Student: What are the target and the starting binder?

Tutor: The target is the activation domain protein of vitamin B12 dependent methionine synthase from Oscillospiraceae: MALYRAQGAVDPADLVLDRAEILRYLGHRGSVIPPEIDALIDRSVQAVQAAATPRYVCREFLLGAPQPQGIPLLDTDFYLPGEDILQLLAGCDSCVLMAATLGAGVDALLRRQQVADMAAAVVCDSAAVTAIEAVCDRVNALIKGACGQRGQRCTWRFSPGYGDMPITCQPQVARLLDTGRQIGLAVSSSCLLTPSKSVTAIIGVGERATQDKKSGCTHCSLRENCTFRRGGKRCGDF

The starting design is an 82-residue minibinder: DEEEARFRANVFVLYIILAREMEENGYDEKLEELLEELEEAYKNGVDEEEFDEILDKIEEEIKDLEDFPPLRNIVSAIRRQR

Predicted starting complex, target first:
Amino acid sequence: MALYRAQGAVDPADLVLDRAEILRYLGHRGSVIPPEIDALIDRSVQAVQAAATPRYVCREFLLGAPQPQGIPLLDTDFYLPGEDILQLLAGCDSCVLMAATLGAGVDALLRRQQVADMAAAVVCDSAAVTAIEAVCDRVNALIKGACGQRGQRCTWRFSPGYGDMPITCQPQVARLLDTGRQIGLAVSSSCLLTPSKSVTAIIGVGERATQDKKSGCTHCSLRENCTFRRGGKRCGDF
Amino acid sequence: DEEEARFRANVFVLYIILAREMEENGYDEKLEELLEELEEAYKNGVDEEEFDEILDKIEEEIKDLEDFPPLRNIVSAIRRQR
């Protein structure tokens, strides 16, 4: 069977920007949504959908036997380091590297709002995070469908910088996917992605791949705040 | 009133960001009191002068803390945009 490859665009009108997810990224914990924020959410969804030019790229790689440096991607010079990715890829014969972006138009939108209306900028940023996650969910579904046609399963997304995988893997993932040429996604010297609403991830593939759904703390930018929640500190309950 | 709505949105955003910064950077009793002030201000309404006093208190409390730079930036932006 040929290794999976795909790339393309996503119609921003097809993205489901879930209001509950936007509020979660904002950090809202209460049962009441202020009317002013509700109105900003509505406008932010429309603004993000108008500014976004979502694109993605995917490539499948066969996995070699684990080594002390990590799990090799065969026919490349790259290995996946860390214990967390080793556990994710248990039962997998291959992985799919993916990258996705909302495009530079969303960065420009957010910058304009930061100058004009800071509350709108904060809400709009959360809507944009929701949007890039929705794009990634669609890409994950495409990969799942392709794997299913081959009698295989796929895992959830795992990204450089999460768990014990160093963020320094970011440039290597982008290089193997040719993200600059394919989708206009670049990696800075500090391993951050440009445009800012972009994701890279690894997805395991195999007949016995575990579809490990983690509670909502595993795949959003707000997860860098999770240590306080595990420490029992009070969250914003507005 | 659009001016009132924007003012209330700013109160809400400050509350949310302050709460997140405290979760990330450490709990502080004085900042908890400020969260209570912001919550009460939203519920009962505040004028611009009272809001300015809240902003002054936030800035005073975080001026010596290296761990609150995002909140410092947001307070500054809100002042400039009024």

Student: Where do they meet?

Tutor: Binder helix 1 runs along a target surface that includes Tyr25 to His28, Pro34, Glu36, Ile37, Ala119 and Val122, with Phe238 at the target's C-terminus nearby. Binder helix 4 lies against target Gln114 to Met118. All structures and binding effects here are computed estimates, untested by experiment.

Student: What does round 1 change?

Tutor: It combines R6Y, R8G, E23R and E39Q. Binder Arg6 hydrogen-bonds to the target's Ala116 backbone and rests on Asp117, while Arg8 forms a salt bridge with target Glu36. Binder Glu23 lies against target Phe228, and Glu39 grazes target Asp237.

The result is a large predicted loss, with no reliable placement of the binder. Losing both arginines' polar contacts may contribute, and glycine tends to destabilize helices, but the effects cannot be separated.

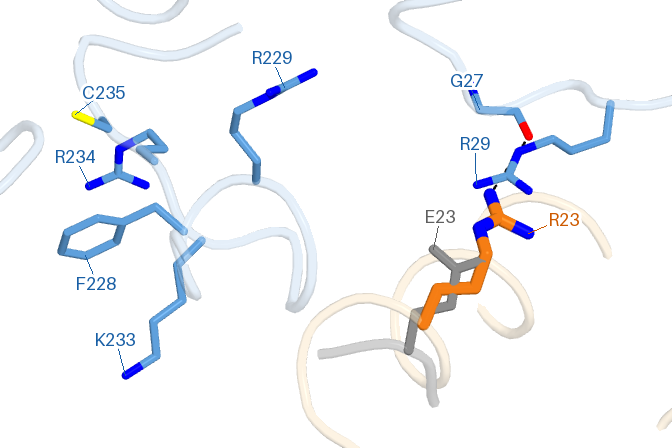
E23R near target Arg29, Phe228 and Lys233, with the old side chain gray, the new one orange and target residues blue. Throughout, dashed lines are the polar contacts of just the one model drawn; some don't hold up in repeat predictions, and the text doesn't count them.

Student: Round 2 is A5S, in helix 1, where the alanine just brushes target Glu36. What happens?

Tutor: It scores below the starting design. Serine keeps that faint contact, though the binder shifts. The contacts don't explain the loss; serine's lower helix preference might.

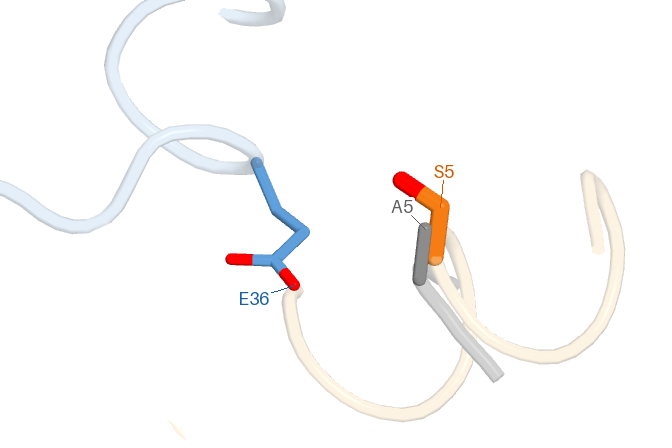
A5S beside target Glu36.

Student: And round 3?

Tutor: R8E, Y15F, E24R and G26P. Binder Arg8 pairs with target Glu36, Tyr15 rests on target Gly236 and Phe238, and Glu24 on target Phe228. Binder Gly26, in a loop, has no lasting contact.

The modelled interaction gets much weaker, and no dependable pose emerges. Swapping Arg8 for glutamate could turn attraction to Glu36 into repulsion, but this round doesn't isolate that.

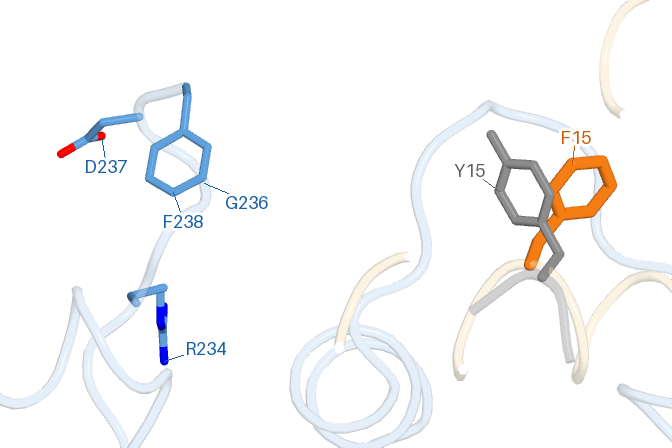
Y15F near target Gly236, Asp237 and Phe238.

Student: Round 4 is E39T. That helix 2 glutamate only skims target Asp237. How does it fare?

Tutor: It scores far below the start. Thr39 has no stable target contact, and the binder moves. Its Asn73 reaches target Met118, but Arg6 loses its hydrogen bond to the target's Ala116 backbone, and Gln81 those to Gln114 and Val115. The effect seems indirect, perhaps because beta-branched threonine suits a helix poorly.

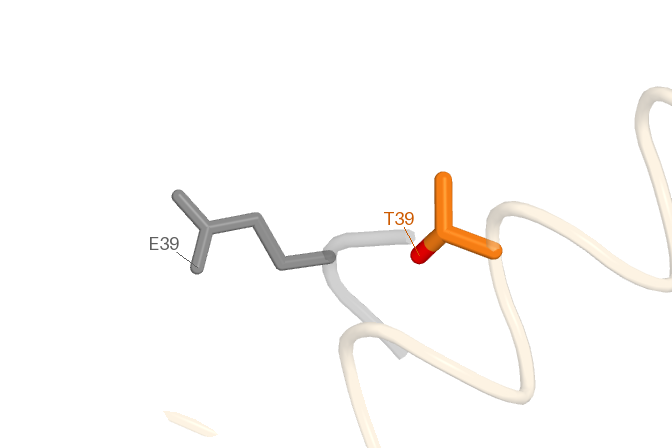
E39T, with the old binder laid onto the new pose and no target residue close enough to draw.

Student: In round 5, E24R alone replaces the glutamate lying against target Phe228. What follows?

Tutor: The predicted interaction is essentially unchanged, so the start remains the current lead. In a shifted pose, binder Arg24 lightly touches target Thr227 and Arg230. Tolerating a charge reversal suggests that this position contributes little.

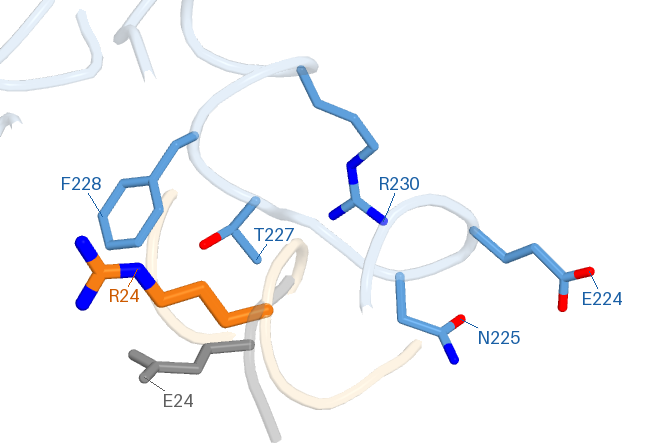
E24R near target Thr227, Phe228 and Arg230.

Student: What is in round 6?

Tutor: R8N, F12T, Y15D and A77I. Binder Phe12 nestles among target His28, Pro34, Ile37 and Phe238. Binder Arg8 pairs with target Glu36, Tyr15 contacts target Gly236 and Phe238, and Ala77 meets target Met118.

A large predicted loss follows, and the binder's position becomes uncertain. Stripping two aromatic rings and a salt bridge from helix 1 plausibly removes much of its grip.

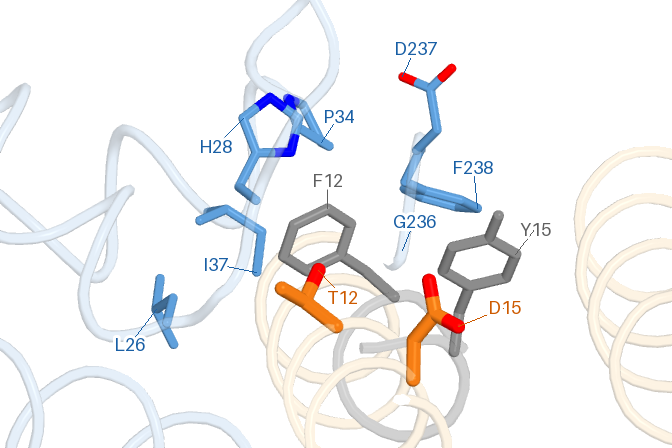
F12T and Y15D, laid onto the earlier design's pose, near target His28, Pro34, Ile37 and Phe238.

Student: Round 7 tries Y15F alone, removing the hydroxyl from the ring against target Gly236 and Phe238. Does it matter?

Tutor: The modelled interaction gets much weaker. Binder Phe15 holds no lasting contact, and the pose moves. Binder Asn10 gains a hydrogen bond to the target's Ala119 backbone, but Arg6 loses its bond to target Ala116, Tyr42 leaves target Pro34, and Ala77 leaves target Met118. A ring alone seems insufficient, although Tyr15 shows no hydrogen bond to the target that would explain why.

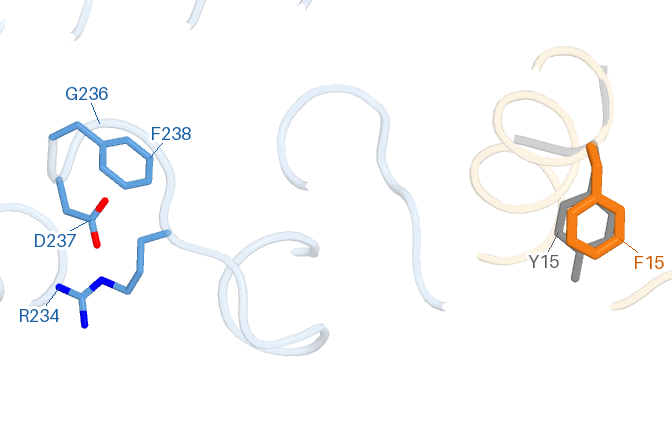
Y15F alone, near target Gly236 and Phe238.

Student: What about round 8, N25I? That helix 1 asparagine makes no regular contact with the target.

Tutor: It brings a predicted loss. Binder Ile25 doesn't engage the target either, and as the pose shifts, binder Ile16 slips off target Gly27. The cause is unclear, though the added hydrophobic group apparently finds no partner.

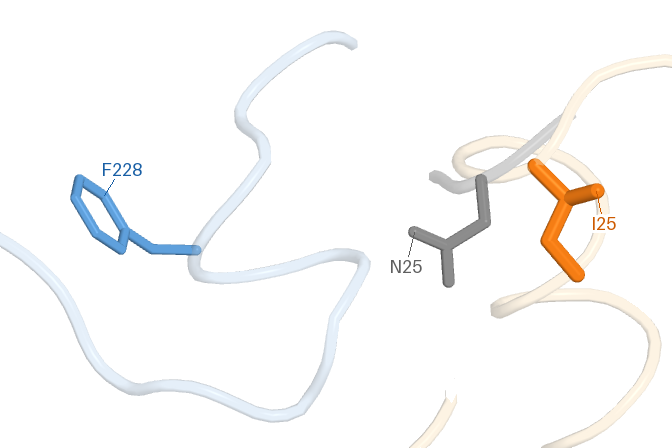
N25I near target Phe228.

Student: Round 9 is Y15R, again replacing the tyrosine on target Gly236 and Phe238. How does it compare?

Tutor: It scores below the current lead, though by less than phenylalanine does. Binder Arg15 finds no stable contact. Helix 4 gains contacts with target Met118 and Ala119, while binder Ile16 leaves target Gly27 and His28, and Tyr42 leaves target Pro34. Tyrosine's combination of ring and polar tip may help seat the binder in a way neither replacement does.

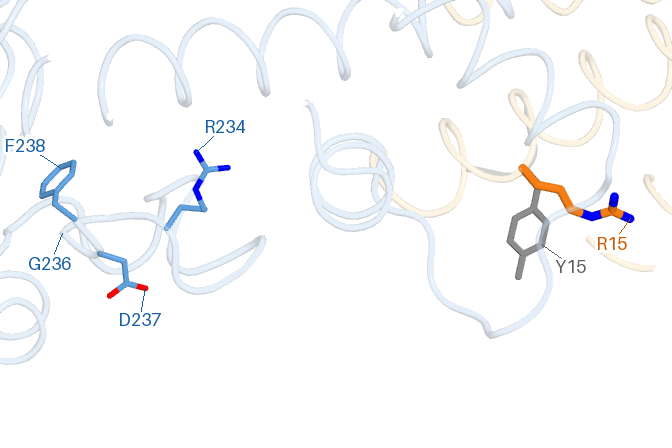
Y15R near target Arg234, Gly236 and Phe238.

Student: Which substitutions make up round 10?

Tutor: R6I, A9L, E23Q and Y27A. Binder Arg6 holds target Ala116 and Asp117, and Ala9 lightly touches target Glu36, Ile37, Leu40 and Ala119. Binder Glu23 rests on target Phe228, while the binder's loop residue Tyr27 has no consistent contact.

The variant scores far below the current lead, without a trustworthy pose. Leucine may crowd the space around position 9, and isoleucine cannot supply arginine's side-chain hydrogen bond, but neither is tested alone.

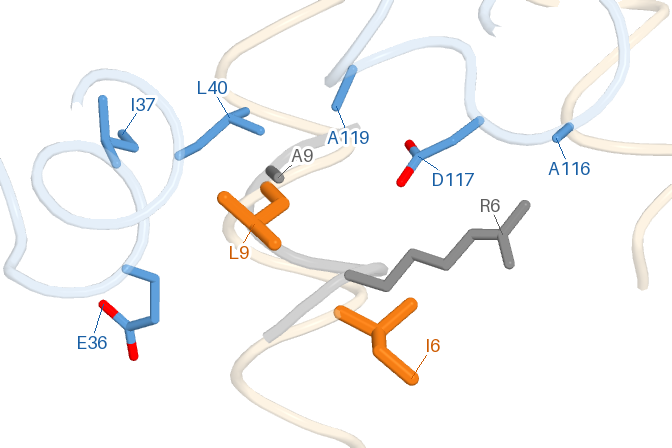
A9L and R6I near target Ile37, Leu40, Ala116 and Asp117.

Student: And round 11?

Tutor: Y15K, E24Q, E39M and Y42M. Binder Tyr42, in helix 2, lies on target Pro34 and Phe238 and hydrogen-bonds to Glu36. As before, binder Tyr15 contacts target Gly236 and Phe238, Glu24 meets target Phe228, and Glu39 grazes target Asp237.

The modelled interaction gets weaker. Of the new residues, only Gln24 reaches the target, faintly, at Gly232 and Phe238. The shifted binder gains contacts from Asn10 to target Ala119 and Asn73 to target Met118, but loses Ala77's packing and the hydrogen bonds to target Ala116 and Gln114. This fits a preference for Tyr15 without proving it.

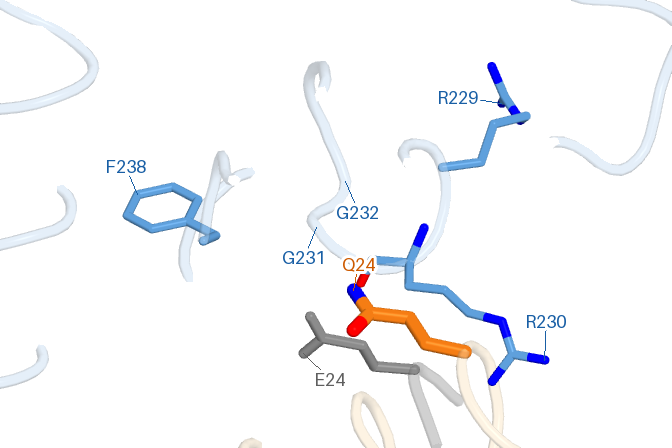
E24Q near target Arg230, Gly232 and Phe238, with the old binder laid onto the new pose.

Student: Round 12 is F12Y, on the ring among target His28, Pro34, Ile37 and Phe238. What is the outcome?

Tutor: A predicted gain, and this variant becomes the current lead. Binder Tyr12 still packs against target Pro34 and Ile37, and now hydrogen-bonds to His28, though it leaves Phe238. With the shift in pose, binder Asn10 bonds to the target's Ala119 backbone and Tyr42 settles against target Glu36. Tyrosine probably suits this spot because its ring covers nonpolar side chains while its hydroxyl finds a polar partner.

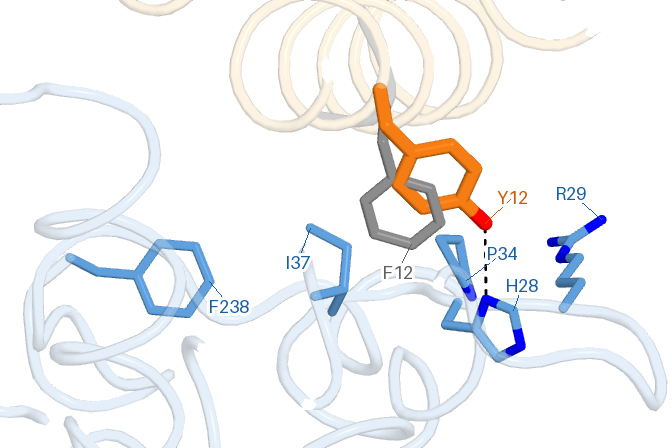
F12Y among target His28, Pro34, Ile37 and Phe238.

Student: What does round 13 do to that design?

Tutor: It makes Y12N, E24N, A77K and I78T. Binder Tyr12 engages target His28, Pro34 and Ile37, and Glu24 now brushes target Arg230. Binder Ala77 rests on target Met118, which Ile78 only grazes.

The predicted loss is large, and the binder has no well-defined placement. Asparagine can hydrogen-bond but lacks tyrosine's reach and packing surface. The changes beside target Met118 could also contribute.

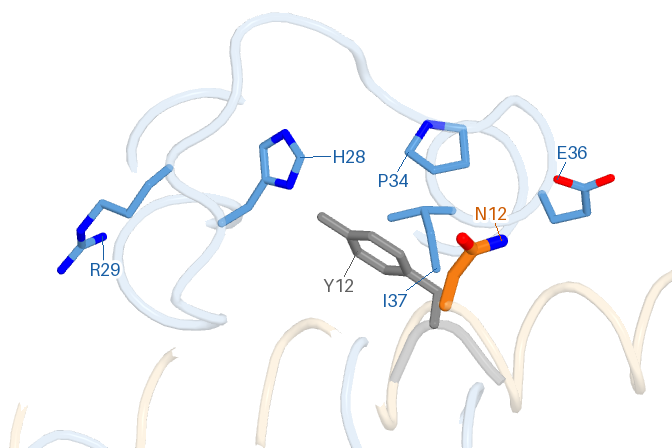
Y12N near target His28, Pro34 and Ile37.

Student: What about round 14?

Tutor: Y42L, P70S, N73K and I74V. Binder Tyr42 packs against target Pro34 and Glu36 and hydrogen-bonds to the latter. In helix 4, Pro70 and Asn73 have no sustained contact, and Ile74 lies on target Met118.

The modelled interaction gets stronger, so all four carry forward with F12Y in the current lead. Binder Ser70 meets target Phe238, and Lys73 lies against both Met118 and Phe238. Binder Val74 lightly touches those and Val122, while Leu42 has no stable contact. Binder Tyr12 adds target Leu26, and Asn10 loses its hydrogen bond. Helix 4's broader coverage, helped by lysine's long hydrocarbon stem, may outweigh the losses, but no single substitution can take the credit.

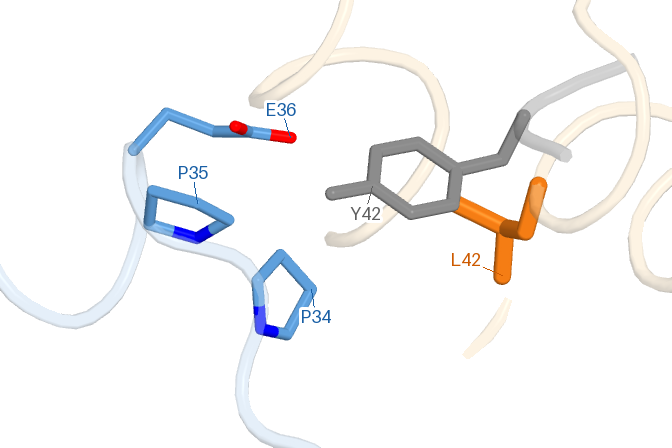
Y42L near target Pro34, Pro35 and Glu36.

Student: What goes into round 15?

Tutor: A5S, N10M, Y12R and R20Q. Binder Ala5 and Asn10 skim target Glu36 and Ala119, respectively. Binder Tyr12 packs on target Leu26, Pro34 and Ile37 and bonds to His28. Binder Arg20 hydrogen-bonds to the backbone of target Tyr25, Leu26 and Phe238 and lies along Leu26 and Gly27, close to the like-charged Lys233.

This scores far below the current lead, with no credible pose. Giving up both Tyr12's ring and Arg20's hydrogen-bond network is a likely cause, and A5S is already unfavorable alone in the starting design.

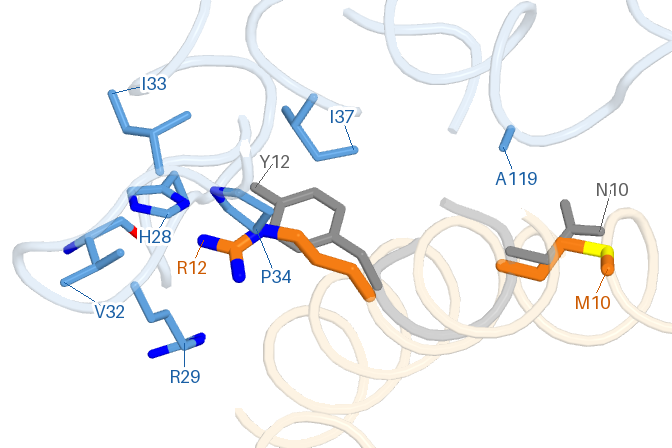
Y12R and N10M, laid onto the earlier design's pose, near target His28, Pro34, Ile37 and Ala119.

Student: And round 16?

Tutor: R6K, Y12E, I16F and I78F. Binder Arg6 bonds to the target's Ala116 backbone and forms a salt bridge with Asp117. Binder Tyr12 sits among target Leu26, His28, Pro34 and Ile37, Ile16 rests on target Gly27 and His28, and Ile78 brushes target Met118.

Together they give a predicted loss. Binder Lys6 touches target Asp117 but keeps neither polar interaction. Binder Glu12 still contacts target Pro34 and Ile37, but loses the His28 bond and sits near the like-charged Glu36. Binder Phe16 spreads over target Leu26, His28, Pro34 and Ile37, and Phe78 meets target Met118. Meanwhile binder Lys73 leaves target Met118, and Gln81 stops packing on target Ala116 and Asp117. The added aromatic contacts apparently fail to compensate.

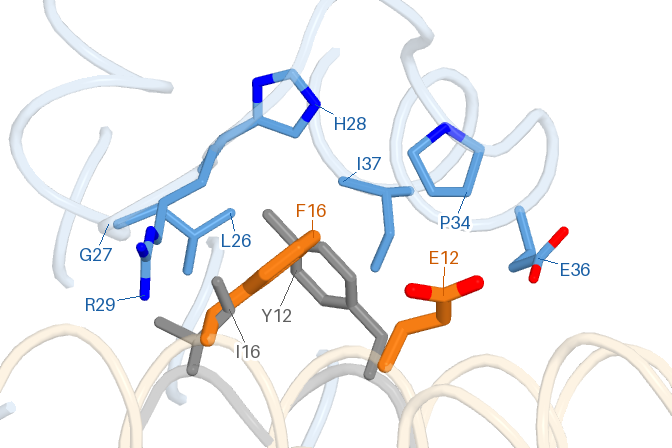
I16F and Y12E near target Leu26, His28, Pro34, Glu36 and Ile37.

Student: Which design comes out best overall?

Tutor: The one from round 14, carrying F12Y, Y42L, P70S, N73K and I74V. It scores far above the start, with a confidently predicted interface: DEEEARFRANVYVLYIILAREMEENGYDEKLEELLEELEEALKNGVDEEEFDEILDKIEEEIKDLEDFPSLRKVVSAIRRQR

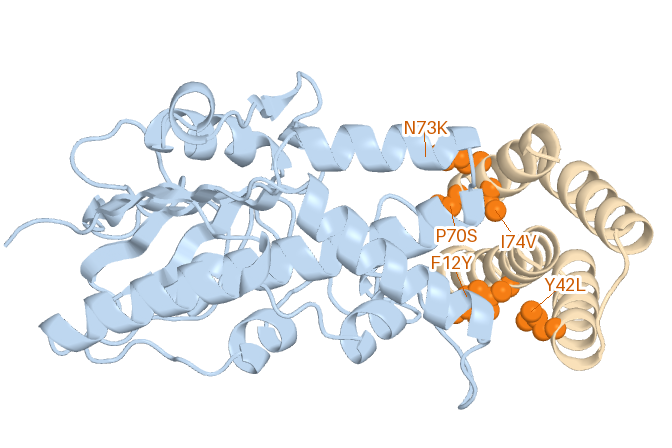
The final complex, with the target pale blue, the binder pale orange and side chains that differ from the start as orange spheres.

Student: So what does this target want from a binder?

Tutor: The predictions favor tyrosine at binder position 12, packing on target Leu26, Pro34 and Ile37 and hydrogen-bonding to His28. They also favor tyrosine at 15, which finally rests on target Arg29, itself salt-bridged to binder Glu23.

The modelled interface uses arginine at binder positions 6 and 8 for target Asp117 and Glu36, and at 20 for the target backbone, though none is tested alone. Binder Val13 provides nonpolar contact with target Ala119 and Val122, and Ile16 with Gly27 and His28. In helix 4, Ser70, Lys73 and Ala77 together cover target Phe238 and Met118, while Gln81 bonds to the backbone of target Gln114, Val115 and Met118.

The predictions argue against replacing either tyrosine and, more tentatively, against removing those arginines or placing acids near target Glu36. Position 24 tolerates arginine, but a peripheral position is not necessarily free to change: A5S, N25I and E39T each weaken the modelled interaction.